Interviewer: What surface does this nanobody cover on its target, a bacterial DUF1285 domain-containing protein?

The target sequence is: MKDMIPPCHIRIDKEGNWYYKGAQIIRRDIYLYFNKHLVKEFDGRYLLHINNEKCYLDVEDTPFVVKKVDFQDVFKIVLNDESEETLRLDTLWIGRDNVLYCKVKNKRFDARFNRPSYYELTKYVAHDEARGKYFIPVDGIRYYLEQRDDNLVKSQNSFSLDGRGRG

The starting nanobody is: QVQLVESGGGLVQPGGSLRLSCAASGFTLSGFMMTWVRQAPGKGPEWIATIIGTDGQFYADSTKGRFTISRDNAKNTLYLQMTSLKPEDTALYYCARGSLLVIEGPDFDYRGPGTQVTVSS

Co-folded model of the target and the binder:
């Protein structure tokens, strides 16, 4: 075995909560410090790189989670680290179990949408009848939701059209 | 073998200052997260400060603004600079390796025997 990188004993769950040896890290200043030293390796593992030392994390799904979505001129998202950024609509995709994902932090990391943020974004989803695909229209551009996992449940029933009214 | 030995404690008047030292042997300080903890008689351990890397310093609310954690990697020594000391700061102060801010329970790799700080009015 030539892998010399030890574990950090840190886990990030699918809700975006950080744990050390099973205890949740609740101090914002501390998990933000860890966040800024996060590195995604070519093989898909996540590492903390601090002072020339490396250790790998146990990331259940994604290290970032979209907690809130707001639309004014553009879509703004709030992440589990409480930061805000503009949603890059061209990075949206649908993964396993109809979970919505995007790229964050200048496309460096994946983020999953939690259920409230997913629901909020789907209020802006439209259906392209000709292509049988869903998209988000912004400024005359159609941003299609691409699927990346063939294990998805039926996604059409997951996109609520009820709230979209003719207004 | 890993050892941590604290020094610099003593008797000081309220408003005074002390600098605690924690000499490490058997490992290189810079490769670890290092923590100061205190324990007053009849009370549980209280986390004081943690240093991570060169720029990660974190403090308990009770001592923020009065205490400063630092380390000198060339001397392999951790420091706690204490100012504006109060009688309630009276405690046994010790350093610990490997703590990530959970001080309830015994989740330190290694810790020293501690150094007594007494603030008498």
């Amino acid at each position: 075995m030539k892998d010399m990188i030890p574990p950090c004993h840190i886990r990030i769950d699918k809700e975006g909560n950080w744990y050390y040896k099973g205890a949740q890290i609740i101090r914002r200043d501390i998990y933000l410090y860890f966040n800024k030293h996060l590195v995604k390796e070519f093989d898909g593992r996540y590492l903390l790189h601090i002072n020339n030392e490396k250790c790998y994390l146990d990331v259940e799904d994604t290290p970032f989670v979209v907690k809130k979505v707001d639309f004014q001129d553009v879509f703004k998202i709030v992440l589990n680290d409480e930061s805000e950024e503009t949603l890059r609509l061209d990075t949206l995709w649908i993964g396993r179990d109809n979970v919505l994902y995007c790229k964050v932090k200048n496309k460096r990391f994946d983020a999953r949408f939690n259920r409230p943020s997913y629901y909020e974004l789907t209020k802006y989803v439209a259906h392209d009848e000709a292509r049988g695909k869903y998209f988000i229209p912004v400024d005359g551009i159609r941003y299609y939701l691409e699927q990346r996992d063939d294990n998805l449940v039926k996604s059409q029933n997951s996109f609520s059209l009820d709230g979209r009214g003719r207004g | 073998q890993v050892q941590l030995v604290e020094s610099g404690g003593g008797l000081v008047q309220p408003g005074g200052s002390l600098r605690l030292s924690c000499a490490a042997s058997g490992f290189t300080l810079s490769g670890f997260m290092m923590t100061w903890v205190r324990q007053a008689p009849g009370k549980g351990p209280e986390w004081i400060a943690t240093i991570i890397g060169t720029d990660g310093q974190f403090y308990a609310d009770s001592t923020k603004g009065r205490f400063t954690i630092s380390r000198d990697n060339a001397k392999n020594t951790l420091y706690l600079q204490m100012t504006s000391l109060k009688p309630e700061d009276t405690a046994l102060y010790y350093c610990a390796r490997g703590s990530l801010l959970v001080i309830e329970g015994p989740d330190f790799d290694y810790r020293g025997p501690g150094t007594q700080v007494t603030v008498s009015s």

Designer: It covers a helix bearing target I30, Y33 and F34, along with nearby strands and loops. All structures and binding effects here are computed, not measured, and may be mistaken. Numbering runs sequentially along each chain.

Interviewer: What does G53→S + D55→E do in CDR2?

Designer: It is expected to reduce affinity sharply. Binder G53 grazes target Y33, I50 and N51, while binder D55 hydrogen-bonds to Y33. Larger side chains may crowd this turn, but the mutant has no reliable pose to check.

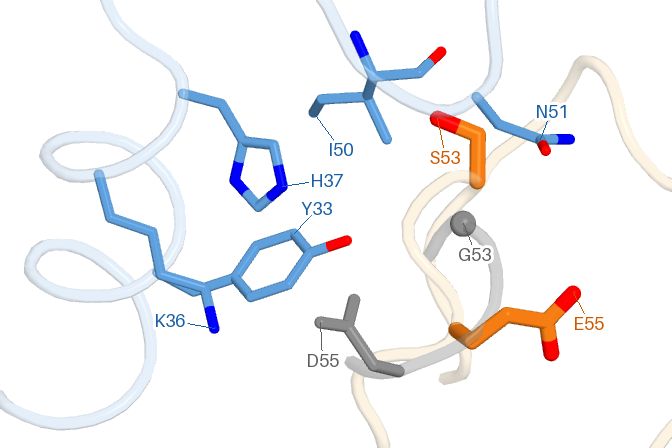
G53→S + D55→E overlaid on the parent pose, with old side chains gray, new ones orange, and target Y33, K36, H37, I50 and N51 blue. Only one of the repeated predictions is pictured each time, with dashes for its possible hydrogen bonds; the text counts only contacts that most of the models share.

Interviewer: And D55→M + Y59→D?

Designer: This pair is also expected to reduce affinity greatly, with no dependable pose. Methionine cannot replace aspartate's hydrogen bond to target Y33. Binder Y59 has a backbone hydrogen bond with target R27, so its side chain's role is less clear.

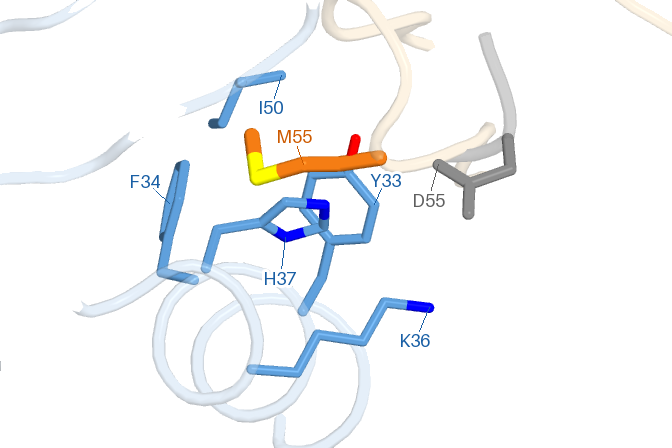
D55→M on the parent pose, beside target Y33, F34, K36, H37 and I50.

Interviewer: How about M33→W + F58→M?

Designer: Expect much lower affinity. In CDR1, M33 rests against target F34, while CDR2's F58 covers target D29, I30 and Y33. The mutant's placement is uncertain, but tryptophan may be too bulky, and methionine lacks phenylalanine's flat face.

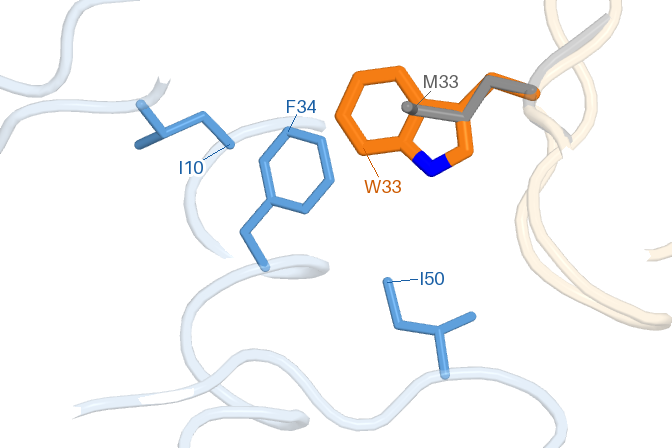
M33→W on the parent pose, near target I10, F34 and I50.

Interviewer: What happens with G56→V + L100→W?

Designer: Predicted affinity falls steeply, and no clear pose emerges. Binder G56 brushes target Y33, and CDR3's L100 nestles against target Y20 and F34. Valine might strain the CDR2 turn, or tryptophan might fit awkwardly.

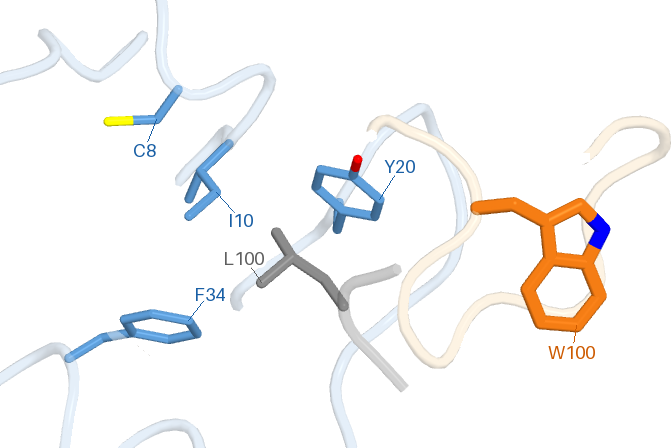
L100→W on the parent pose, with target C8, I10, Y20 and F34.

Interviewer: And F58→G + D107→T?

Designer: That is expected to reduce affinity severely. It removes both the ring lying on the target helix and the CDR3 charge that pairs with target K21. Either loss could matter, and the new contacts are unresolved.

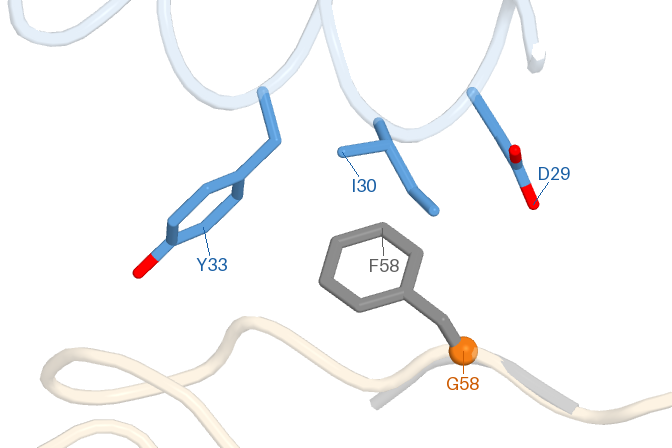
F58→G on the parent pose, facing target D29, I30 and Y33.

Interviewer: What about S30→P + G56→K?

Designer: Affinity is expected to drop. CDR1's S30 has a backbone hydrogen bond with target N51, which rigid proline could disturb, while lysine adds bulk near target Y33. Without a trustworthy pose, both explanations are tentative.

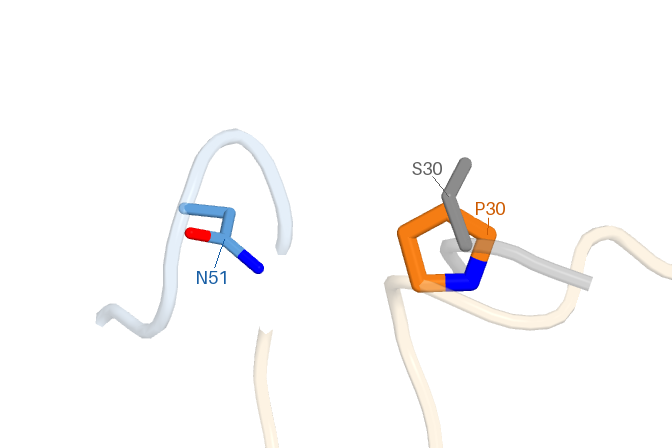
S30→P beside target N51.

Interviewer: How does I52→E + L100→V fare?

Designer: A large reduction in affinity is expected, with no settled pose. CDR2's I52 touches target Y33, F34 and I50 and has a backbone hydrogen bond with Y33. Glutamate probably buries a charge there, and shorter valine may not reach target Y20 and F34.

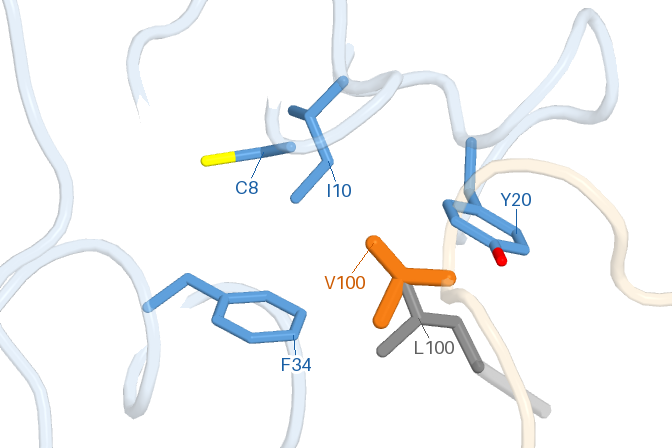
L100→V on the parent pose, near target C8, I10, Y20 and F34.

Interviewer: And M33→I + L100→W?

Designer: This mutant is expected to reduce affinity. Tryptophan keeps target Y20 and F34 and adds I25 and I30, while binder E104 reaches target I26. However, isoleucine only skims target F34, and binder Y59 loses its bond to target R27. The added packing apparently fails to compensate.

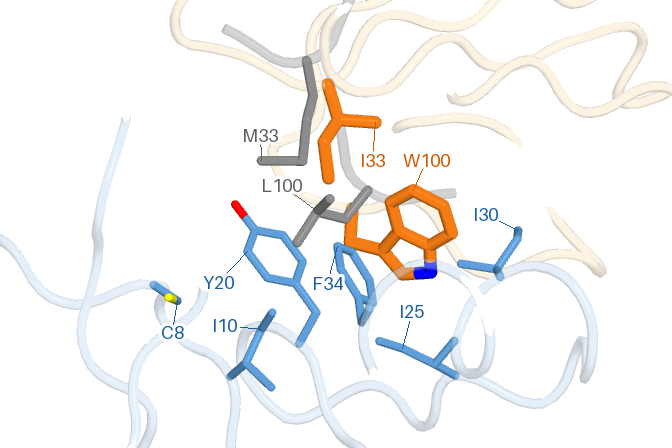
M33→I + L100→W among target C8, I10, Y20, I25, I30 and F34.

Interviewer: What does F32→H + P106→T do?

Designer: It is expected to enhance affinity, and it replaces the starting design as the parent sequence. Neither position, in CDR1 and CDR3 respectively, holds a lasting target contact before or after, although binder T54 gains a backbone hydrogen bond with target N51. The loops may settle differently, but direct contacts don't explain the gain.

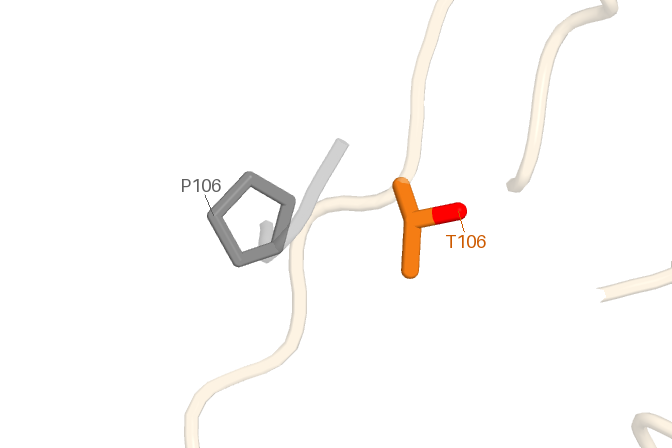
P106→T, with the old binder overlaid on the new pose and no target residue close enough to draw.

Interviewer: From that parent, what about M33→R + T54→D?

Designer: Predicted affinity declines. Binder M33 lies against target Y20 and F34 in this parent, whereas arginine finds no stable contact, perhaps because its charge suits that patch poorly. CDR2's D54 keeps threonine's hydrogen bonds to target N51 but not its packing. The pose shifts: binder D55 gains a salt bridge with target K36, but binder I52 leaves target F34, and binder L100 leaves target Y20 and I25.

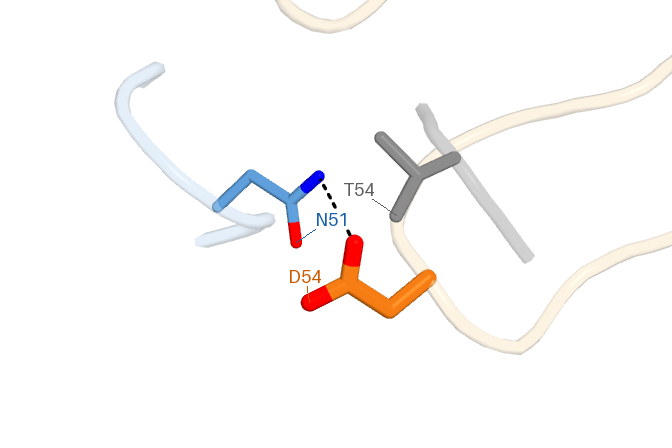
T54→D next to target N51.

Interviewer: And I52→Y + T54→D?

Designer: Together they are expected to reduce affinity greatly. Tyrosine touches target Y33, F34 and I50 but loses isoleucine's backbone bond, and aspartate switches its hydrogen bonding from target N51 to Y33 and H37. The binder moves, possibly to accommodate the ring. Despite some new contacts, its M33 leaves target Y20, its L100 leaves target I25, and its D109 loses a salt bridge with target K21.

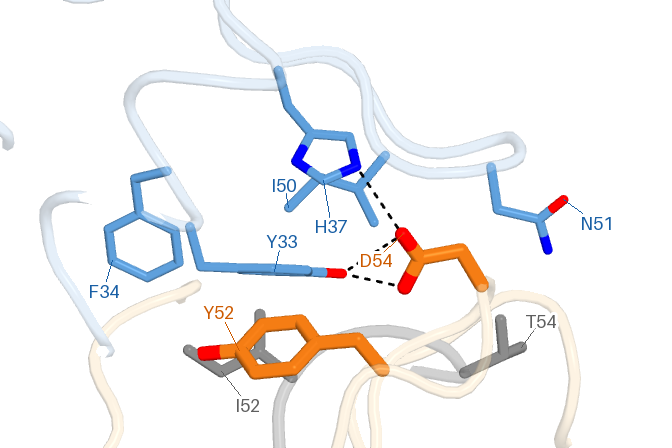
I52→Y + T54→D with target Y33, F34, H37, I50 and N51.

Interviewer: What about S99→P + V102→S in CDR3?

Designer: Reduced affinity is expected. Proline meets target Y20 more closely than S99 does, but binder V102's packing against target I25 gives way to a glancing serine contact with I26. Binder L100 also loses target Y20 and I25, suggesting that hydrophobic coverage here matters.

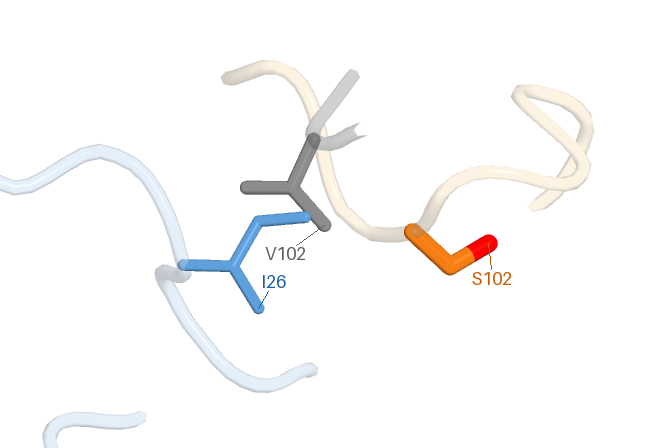
V102→S near target I26, with the old binder overlaid on the new pose.

Interviewer: And I52→L + F58→I?

Designer: These mutations are expected to reduce affinity sharply, leaving no credible pose. The parent's I52 and F58 both press against the target helix around Y33. Their replacements are still hydrophobic, so shape probably matters too.

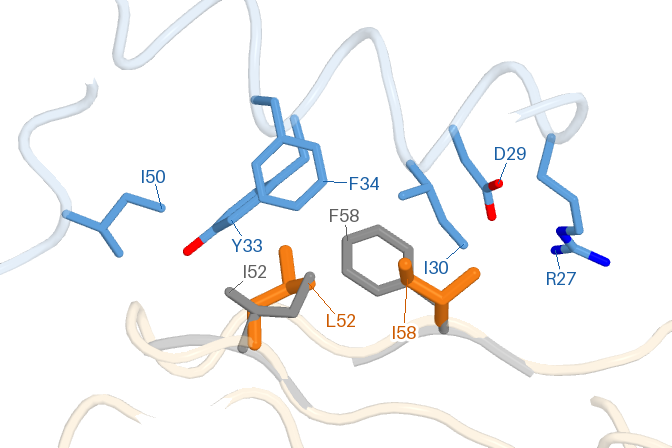
I52→L + F58→I on the parent pose, with target R27, D29, I30, Y33, F34 and I50.

Interviewer: How does T54→D + L101→G fare?

Designer: It is expected to enhance affinity greatly and becomes the parent sequence. Aspartate keeps packing and a hydrogen bond with target N51, though the backbone bond goes. CDR3's L101 has no persistent target contact in the preceding parent, nor does glycine afterward. Target K21 trades its salt bridge with binder D109 for backbone hydrogen bonds with binder G98 and D107. Glycine may let CDR3 settle closer, but T54→D also appears in losing mutants, and neither mutation is tested alone.

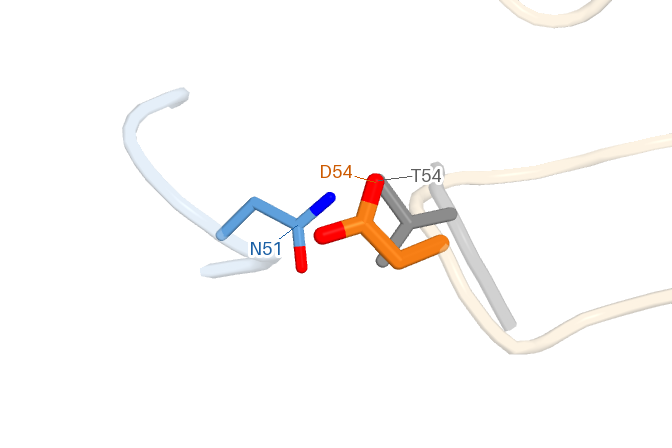
T54→D alongside target N51.

Interviewer: What does I52→S + F58→W do?

Designer: Affinity is expected to fall far below the new parent's, and the pose is uncertain. Serine probably gives up isoleucine's packing with target Y33 and F34, while tryptophan may overfill phenylalanine's place against target D29, I30 and Y33.

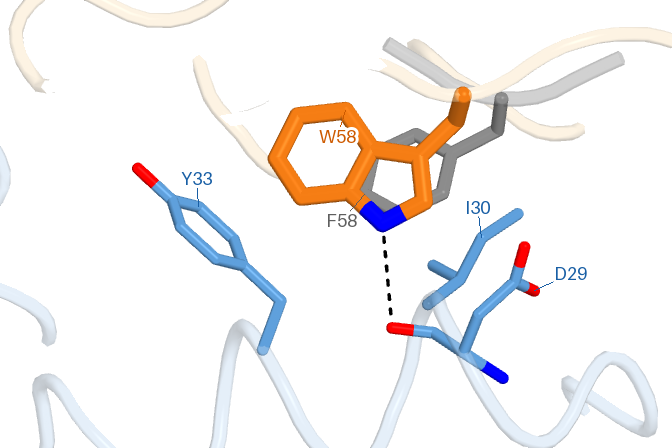
F58→W beside target D29, I30 and Y33.

Interviewer: Which design comes out best overall?

Designer: The one carrying F32→H + T54→D + L101→G + P106→T, which is expected to enhance affinity greatly over the start and has a confidently modelled interface.

Its sequence is: QVQLVESGGGLVQPGGSLRLSCAASGFTLSGHMMTWVRQAPGKGPEWIATIIGDDGQFYADSTKGRFTISRDNAKNTLYLQMTSLKPEDTALYYCARGSLGVIEGTDFDYRGPGTQVTVSS

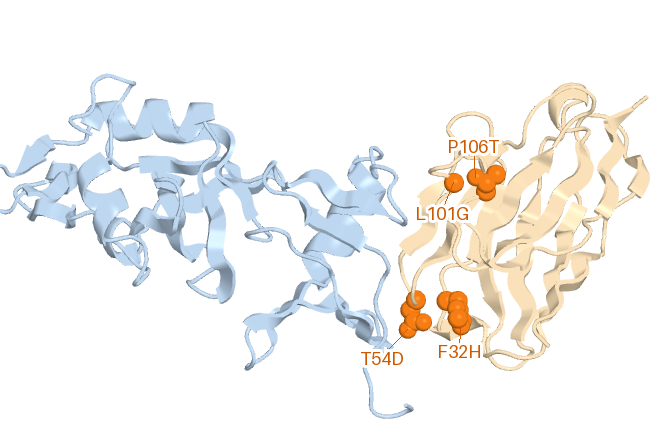
The final complex, with the target pale blue, the binder pale orange and side chains that differ from the start as orange spheres.

Interviewer: So what does this target want from a binder?

Designer: The predictions favor closely fitted hydrophobic side chains: branched I52 against target Y33 and F34, aromatic F58 along the helix, flexible M33 and aliphatic L100 against target Y20 and F34, and V102 against target A23 and I25.

Around that core, they favor hydrogen bonds from binder D54 and D55 to target N51 and Y33 respectively, and backbone bonds linking CDR3 to target Y20 and K21. Binder W47 and Y59 hold target R27. Away from direct contact, they favor keeping binder H32, G101 and T106.

They disfavor charge, extra bulk or trimming in the hydrophobic core, although the paired mutations leave each position's share uncertain.